The starting design is an antibody Fv directed at a YdhG-like domain-containing protein from Actinomycetota. All structures here are predicted, and effects on binding are computed from them rather than measured.

Target sequence: MGVSARGRCADAVRALVRGVLDQVRRTIHAAVPDAAEKISYQMPTITLDGTPLLHFSAWKTHIAIYPIPPTDQPLTAALTPYRSGKGTLKFPLDKPIRYDLITRVARAFVAARNSQE

Starting design: VH: QVHLVQSGSELKKPGASVKVSCKASGYDFDDYGIKWVRQAPGQGLEWMGWIITVTGETAYAQGFTGRFVFSLDTSVDTAFLEISSLKTEDTGIYYCATTSDNDDDYDTLDDLTLVVWGRGTLVTVSS VL: QSVLTQPPSASGTPGQSVNISCSGSSSNFARKDVYWYQQLPGTAPKLLIYRDDERISGVPDRFSGSKSDTSASLAISGLRSEDEADYYCATHGDDGINVLFGGGTKLTVL

Computed backbone of the complex, before any changes:
Amino acid sequence: MGVSARGRCADAVRALVRGVLDQVRRTIHAAVPDAAEKISYQMPTITLDGTPLLHFSAWKTHIAIYPIPPTDQPLTAALTPYRSGKGTLKFPLDKPIRYDLITRVARAFVAARNSQE
Amino acid sequence: QVHLVQSGSELKKPGASVKVSCKASGYDFDDYGIKWVRQAPGQGLEWMGWIITVTGETAYAQGFTGRFVFSLDTSVDTAFLEISSLKTEDTGIYYCATTSDNDDDYDTLDDLTLVVWGRGTLVTVSS
Amino acid sequence: QSVLTQPPSASGTPGQSVNISCSGSSSNFARKDVYWYQQLPGTAPKLLIYRDDERISGVPDRFSGSKSDTSASLAISGLRSEDEADYYCATHGDDGINVLFGGGTKLTVL
Repeated sequence: MGVSARGRCADAVRALVRGVLDQVRRTIHAAVPDAAEKISYQMPTITLDGTPLLHFSAWKTHIAIYPIPPTDQPLTAALTPYRSGKGTLKFPLDKPIRYDLITRVARAFVAARNSQE
Repeated sequence: QVHLVQSGSELKKPGASVKVSCKASGYDFDDYGIKWVRQAPGQGLEWMGWIITVTGETAYAQGFTGRFVFSLDTSVDTAFLEISSLKTEDTGIYYCATTSDNDDDYDTLDDLTLVVWGRGTLVTVSS
Repeated sequence: QSVLTQPPSASGTPGQSVNISCSGSSSNFARKDVYWYQQLPGTAPKLLIYRDDERISGVPDRFSGSKSDTSASLAISGLRSEDEADYYCATHGDDGINVLFGGGTKLTVL
């Protein structure tokens, strides 16, 4: 397996990562039907009414969501295994992605924004 | 060992362009992003933004959304910073940094943690 | 819009302890991790502390971090001449995807 084979392995990993990123994107948009997104090679940013709501990214080993929104006690407990410091949620790719938690997180961002009206 | 090797000093006139390189070695380049930090002479550290190497997606700090472009050549594990329409106030040292240091104990590190730094590239812009 | 404020300078003599403060201007400071970087003269910065108080491998335990809801502190005990450097605190910006550096503190050891 020469340089060509190593190149194909790297391309396959990048394609897999982009596929998971697309599923996360679809999950967030389903949870927040009025959301929009900033495009053009920038880190994905979900906006609501023109204002940034959350950011997310795909990595080789995980999906990240930024920042961590205020959450109620049940969601806070459910998210504890996925905290990376105080500012990031990381969902490992070596386990099934908890799209159900991503939905709840997206809704928590909306709830936090609405409570500040 | 994780290393970031940056290109050499640049002397430019206002209005020119510069492209600084940051070659990574000692880890899988797709595992972590490349961060960029500026330091003007005698000044503090200034965050410029970053690029996620596996996707090529970028985030730029406010003030760096115009003339500053991050890019990659993943075939040679290299990140680039390009600055166009150079101004004298662009004079400074430009650092690249990444999260990896080959220590598995850091698997839970925040993706914005600047563990390994390049030595910096001095860009001087003068007439 | 957030600002991290550090004193511009600090000093001490060998063997003493010093503290370098870092104050956040944002109401969200309590919900942010603080990082500390050391920059020796003429060199790239080096990460010392992450997540408020965790030392990077190889950093001596005489460096320690602490954090409250409104401020953070880097403590250096048993001060040595090689500790003479600039020290920067940092956090995530309010958007969670950018880094905010403090203005830096020049530590002089006399």

Binder residues carry H: for the heavy chain or L: for the light, numbered sequentially along each; unprefixed residues belong to the target. In CDR-H2, H:Trp50 and H:Ile52 rest against Met43 and Trp59, while H:Val54 reaches the helix bearing Arg14 and Val17. H:Asp28 and H:Asp31 pair with Lys60. In CDR-H3, H:Asp111 hydrogen-bonds to Trp59, His62 and Tyr66 and forms a salt bridge with Lys90. L:Asp33 and L:Asp52 pair with Lys86. This design is the current lead until a mutant improves on it.

Problem: Would a mutant with H: leucine 109 to threonine and H: aspartate 111 to glutamate outcompete the current lead?

Solution: Plausibly not; they are predicted to be evenly matched. These CDR-H3 substitutions give up the backbone hydrogen bond from H:Leu109 to Lys90 and the polar bonds of H:Asp111, although the longer glutamate still lies against Trp59. Helix contacts also lapse. The contacts do not explain why this costs so little.

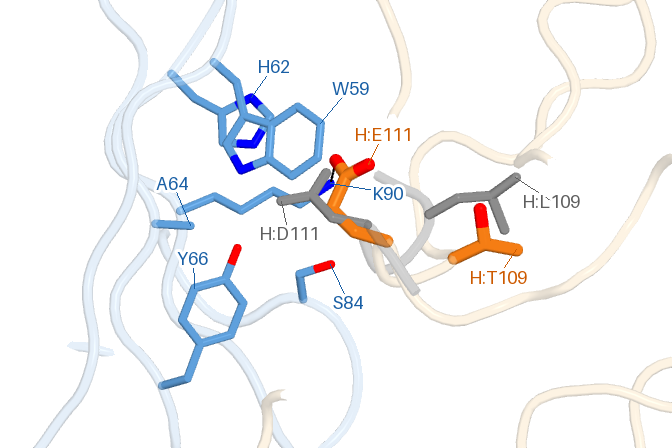
H: aspartate 111 to glutamate and H: leucine 109 to threonine near Trp59, His62 and Lys90, with old side chains gray, new ones orange and target residues blue. Throughout, dashed lines are the polar contacts of just the one model drawn; a bond that most other predictions lack is treated as absent in the text.

Problem: Do H: tryptophan 50 to phenylalanine and H: aspartate 111 to glycine strengthen or weaken the complex?

Solution: They are predicted to weaken it greatly, and the mutant finds no reliable placement. Phenylalanine offers Met43 and Trp59 a smaller ring, and glycine removes the side chain that engaged Trp59, His62, Tyr66 and Lys90. Stripping support from Trp59 is a plausible cause, but the substitutions cannot be judged separately.

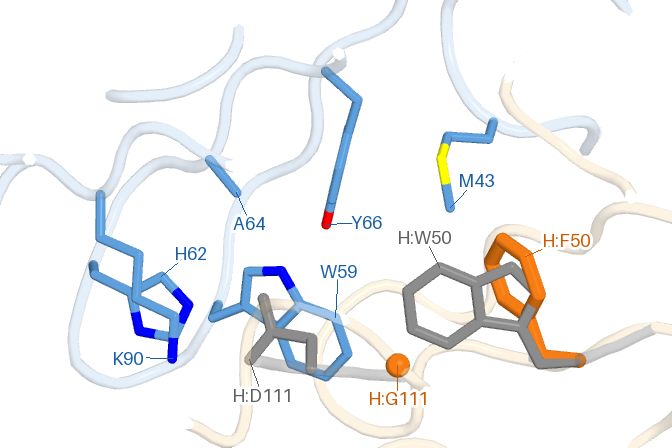
H: aspartate 111 to glycine and H: tryptophan 50 to phenylalanine, overlaid on the earlier pose near Met43, Trp59 and Lys90.

Problem: Is the Fv a worse binder after H: threonine 58 to proline and L: arginine 31 to serine?

Solution: Yes, it is predicted to bind worse. H:Thr58 in CDR-H2 hydrogen-bonds to the backbone of Tyr41 and Met43, whereas proline, which has no amide hydrogen to donate, only grazes that loop. In CDR-L1, the short serine loses arginine's bond to the Ile68 backbone. Either loss could matter.

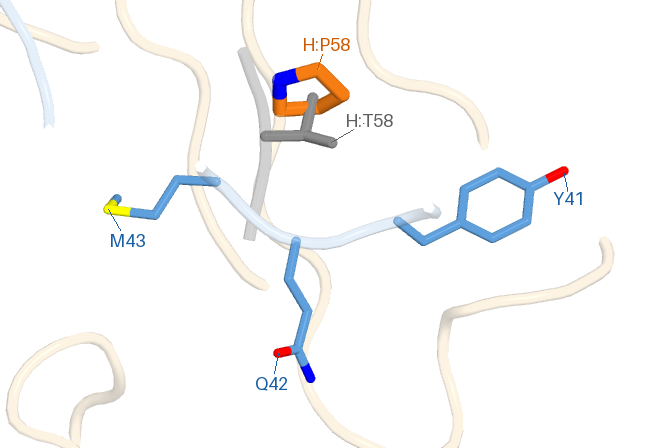
H: threonine 58 to proline beside Tyr41, Gln42 and Met43.

Problem: Say whether H: aspartate 110 to histidine with H: aspartate 111 to glutamate hurts or helps binding.

Solution: The pair hurts predicted binding. H:His110 keeps the hydrogen bond to Thr88 and adds contact with Gly87. H:Glu111 meets Trp59, Tyr66 and His62 but forms no salt bridge with Lys90, and the bridge from L:Asp33 to Lys86 also goes. Since glutamate was tolerated earlier, removing a negative charge at H:110 near these lysines may be the added burden.

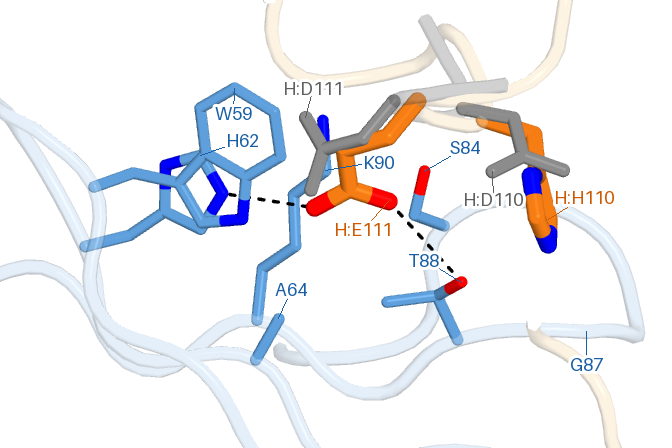
H: aspartate 111 to glutamate and H: aspartate 110 to histidine near Trp59, Thr88 and Lys90.

Problem: What are H: tyrosine 32 to arginine and H: aspartate 111 to asparagine likely to do to binding?

Solution: They are expected to diminish it sharply. Old and new side chains at H:32, in CDR-H1, only brush Trp59. Neutral H:Asn111 retains Trp59 packing and the His62 bond but cannot form the Lys90 salt bridge, and L:Asp33 loses its bridge to Lys86. Both substitutions make the binder more positive, which probably suits this lysine-rich surface poorly.

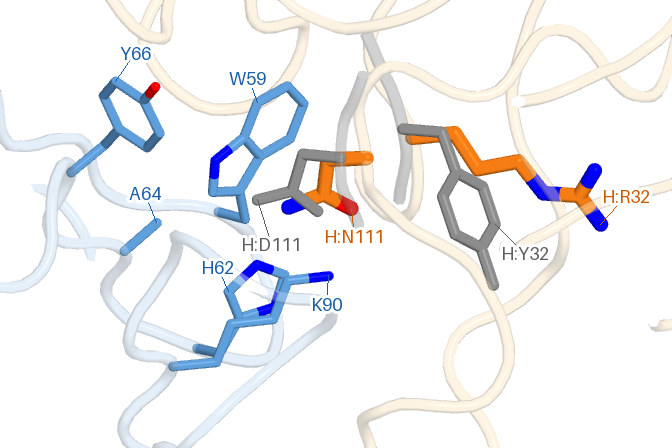
H: aspartate 111 to asparagine and H: tyrosine 32 to arginine near Trp59, His62 and Lys90.

Problem: How do L: arginine 31 to methionine and L: aspartate 33 to lysine look for binding?

Solution: Poor; predicted binding deteriorates severely, with no dependable pose. Methionine cannot replace arginine's hydrogen bond to the Ile68 backbone. L:Asp33 held Lys86 by both backbone and charge, so a lysine here would presumably be repelled.

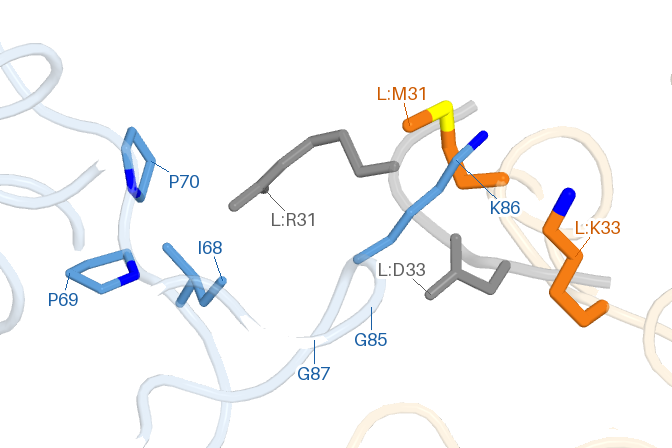
L: aspartate 33 to lysine and L: arginine 31 to methionine near Ile68 and Lys86.

Problem: Would a mutant with H: leucine 109 to glutamate and L: alanine 30 to glutamine outcompete the current lead?

Solution: Plausibly not; their predicted binding is similar. H:Glu109 keeps the backbone bond to Lys90 and adds one to Ser84, but its new charge finds no salt bridge. L:Gln30, like alanine, only skims Lys86. Packing against Arg14 and Val17 is lost, perhaps offsetting any gain.

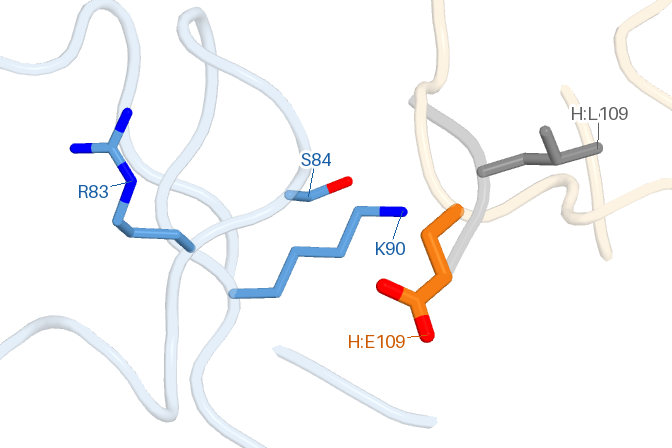
H: leucine 109 to glutamate beside Arg83, Ser84 and Lys90.

Problem: Do H: threonine 55 to glutamine and H: threonine 58 to isoleucine strengthen or weaken the complex?

Solution: In the prediction, they do neither. At H:55 in CDR-H2, contacts with Arg18 and Ala58 give way to a bond to the Arg14 backbone and packing on Val17. H:Ile58 lacks the hydroxyl that bonded to Tyr41 but keeps the backbone pairing with Met43, suggesting that the hydroxyl is dispensable.

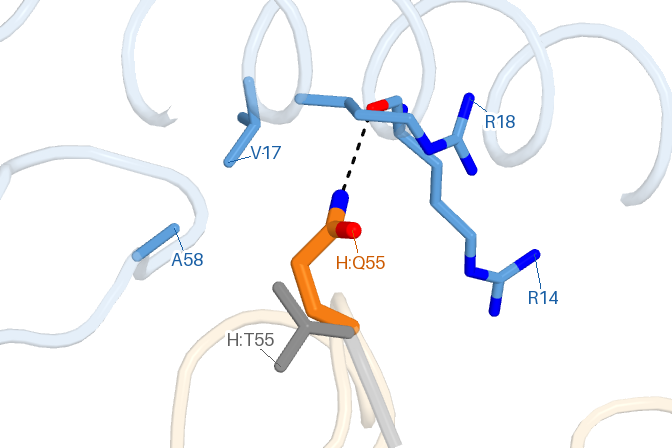
H: threonine 55 to glutamine near Arg14, Val17, Arg18 and Ala58.

Problem: Is the Fv a worse binder after H: tyrosine 32 to phenylalanine and L: alanine 30 to aspartate?

Solution: No, it is predicted to bind about the same. H:Phe32 brushes Trp59 as tyrosine did, and L:Asp30 makes no lasting contact despite nearby Lys86. Both positions appear peripheral. Elsewhere, H:Val54 gains a backbone bond to Arg14 while H:Asp111 loses its bond to His62.

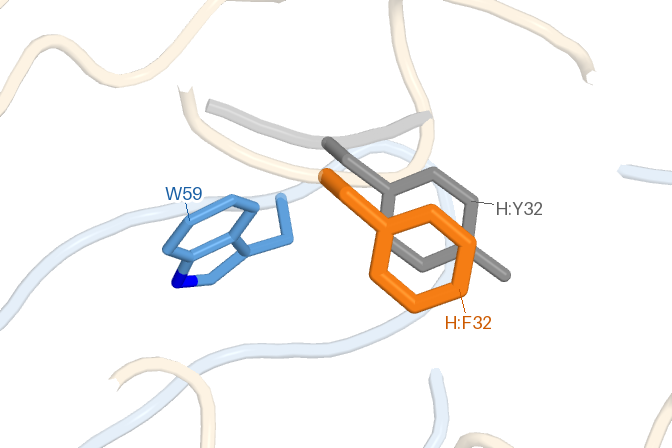
H: tyrosine 32 to phenylalanine beside Trp59.

Problem: Say whether H: valine 54 to leucine with H: glycine 56 to asparagine hurts or helps binding.

Solution: Neither, according to the prediction. The larger leucine keeps Arg14, Val17 and Trp59 and also reaches Lys60. H:Gly56 hardly met Tyr41, and asparagine finds no stable partner. Neighbouring contacts with Arg14 and Arg18 disappear, so the interface seems rearranged more than reinforced.

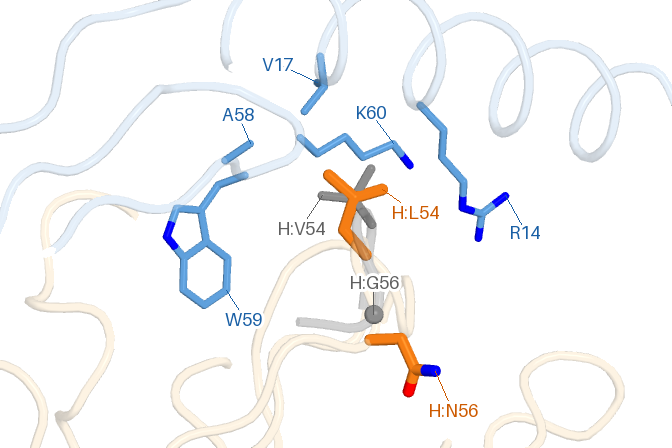
H: valine 54 to leucine and H: glycine 56 to asparagine near Arg14, Val17, Trp59 and Lys60.

Problem: What are H: aspartate 111 to tyrosine and L: glycine 96 to tyrosine likely to do to binding?

Solution: They are expected to diminish it. H:Tyr111 spreads over Trp59, His62, Ala64, Tyr66 and Lys90, retaining the His62 bond but not the salt bridge. L:Tyr96 in CDR-L3 presses on Pro67, Lys86 and Gly87, where glycine made little contact. H:Leu109 and L:Asp33 lose hydrogen bonds to Lys90 and Lys86, so the bulk may be displacing useful polar contacts.

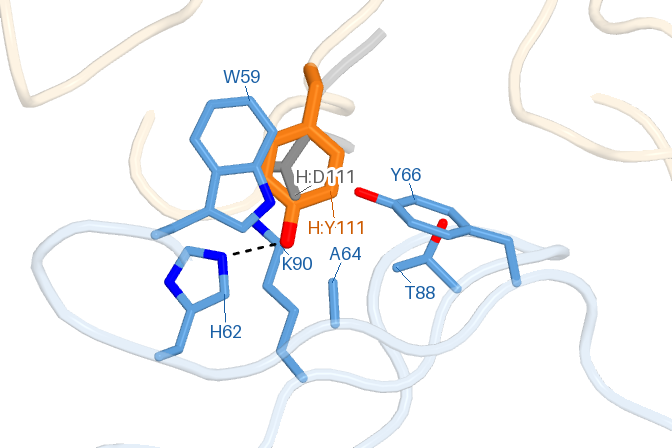
H: aspartate 111 to tyrosine among Trp59, His62, Tyr66 and Lys90.

Problem: How do H: glycine 33 to lysine and L: arginine 31 to serine look for binding?

Solution: Poor; predicted binding falls steeply, and no trustworthy pose emerges. H:Gly33 in CDR-H1 lies just within reach of Trp59, where a long, charged side chain may not fit. Serine again removes the arginine that bonded to Ile68. It accompanied a smaller decline earlier, which casts suspicion on the lysine without isolating it.

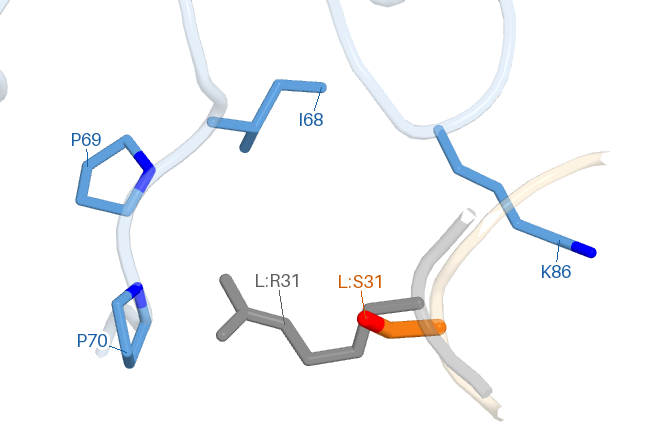
L: arginine 31 to serine, overlaid on the earlier pose near Ile68, Pro70 and Lys86.

Problem: Would a mutant with H: glycine 33 to alanine and H: leucine 109 to tyrosine outcompete the current lead?

Solution: Yes, it is predicted to, and it becomes the current lead. Alanine's methyl group packs against Trp59, which glycine scarcely reached. H:Tyr109 loses the backbone bond to Lys90 and only grazes it. H:Trp50 gains Tyr66, H:Val54 gains Lys60 and H:Asp110 bonds to Ser84, while several helix contacts lapse. A snugger fit around Trp59 is a plausible explanation, though neither substitution is tested alone.

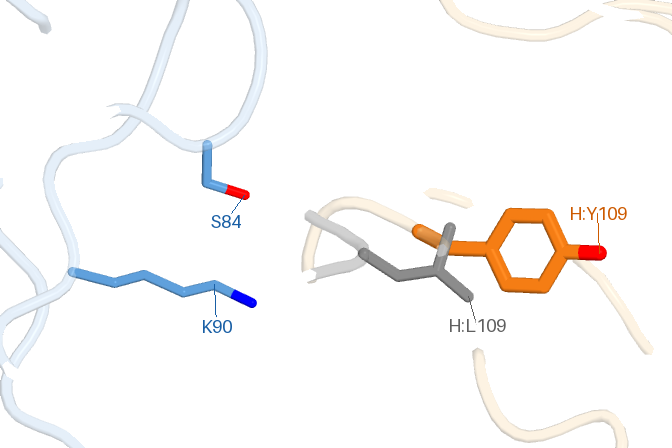
H: leucine 109 to tyrosine beside Ser84 and Lys90.

Problem: Do H: threonine 58 to alanine and H: threonine 99 to alanine strengthen or weaken the complex?

Solution: They are predicted to strengthen it, and this mutant takes over as the current lead. H:Ala58 gives up threonine's bonds to Tyr41 but keeps the backbone pairing with Met43. Framework H:Tyr60 now packs against Tyr41 and bonds through its backbone to Tyr41 and Gln42. H:99 in CDR-H3 has no steady contact before or after, so any contribution is presumably indirect. The smaller H:58 may let the loop settle closer, but the credit cannot be divided.

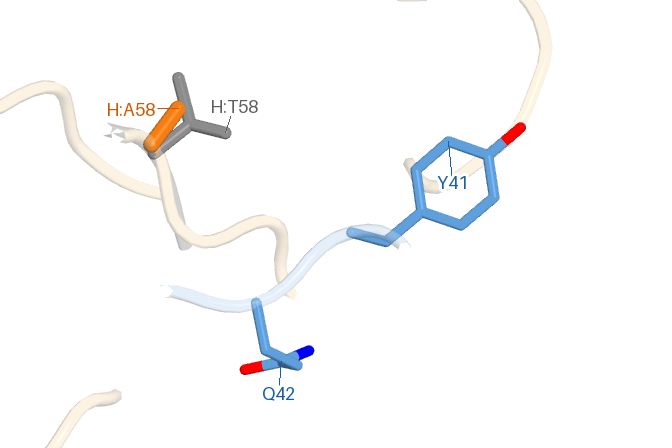
H: threonine 58 to alanine beside Tyr41 and Gln42.

The best design therefore carries H:Ala33, H:Ala58, H:Ala99 and H:Tyr109. It is predicted to bind better than the start, with moderate confidence in the modelled interface.

Final design: VH: QVHLVQSGSELKKPGASVKVSCKASGYDFDDYAIKWVRQAPGQGLEWMGWIITVTGEAAYAQGFTGRFVFSLDTSVDTAFLEISSLKTEDTGIYYCATASDNDDDYDTYDDLTLVVWGRGTLVTVSS VL: QSVLTQPPSASGTPGQSVNISCSGSSSNFARKDVYWYQQLPGTAPKLLIYRDDERISGVPDRFSGSKSDTSASLAISGLRSEDEADYYCATHGDDGINVLFGGGTKLTVL

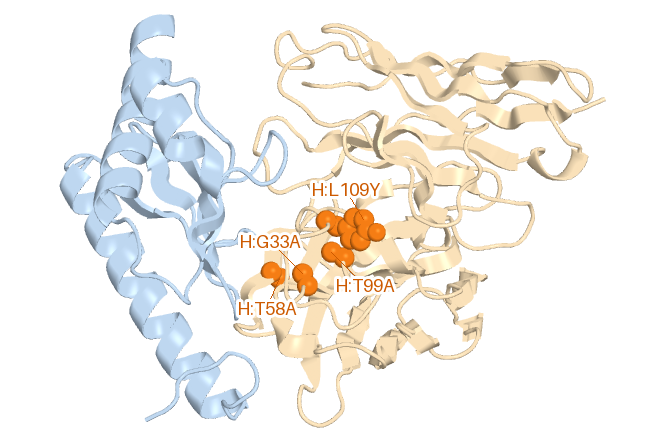
The whole final complex, with the target pale blue, the binder pale orange and side chains that differ from the start as orange spheres.

The predictions favor a binder that surrounds Trp59 and Met43 with nonpolar side chains: H:Trp50, H:Ile52, H:Val54 and a small alanine at H:33. At H:58 they favor preserving the backbone pairing with Met43, as threonine, isoleucine and alanine do and proline does not. The target's lysines call for acids: H:Asp28 and H:Asp31 at Lys60, L:Asp33 and L:Asp52 around Lys86, and H:Asp111 at Lys90, where glutamate can be tolerated. L:Arg31 is worth keeping for the Ile68 backbone, since every mutant lacking it fares worse. H:109, L:30 and the helix contacts appear more forgiving. As the substitutions come in pairs, these remain inferences, but the predictions argue against removing interface acids, adding positive charge, and crowding H:33, H:111 or L:96 with large side chains.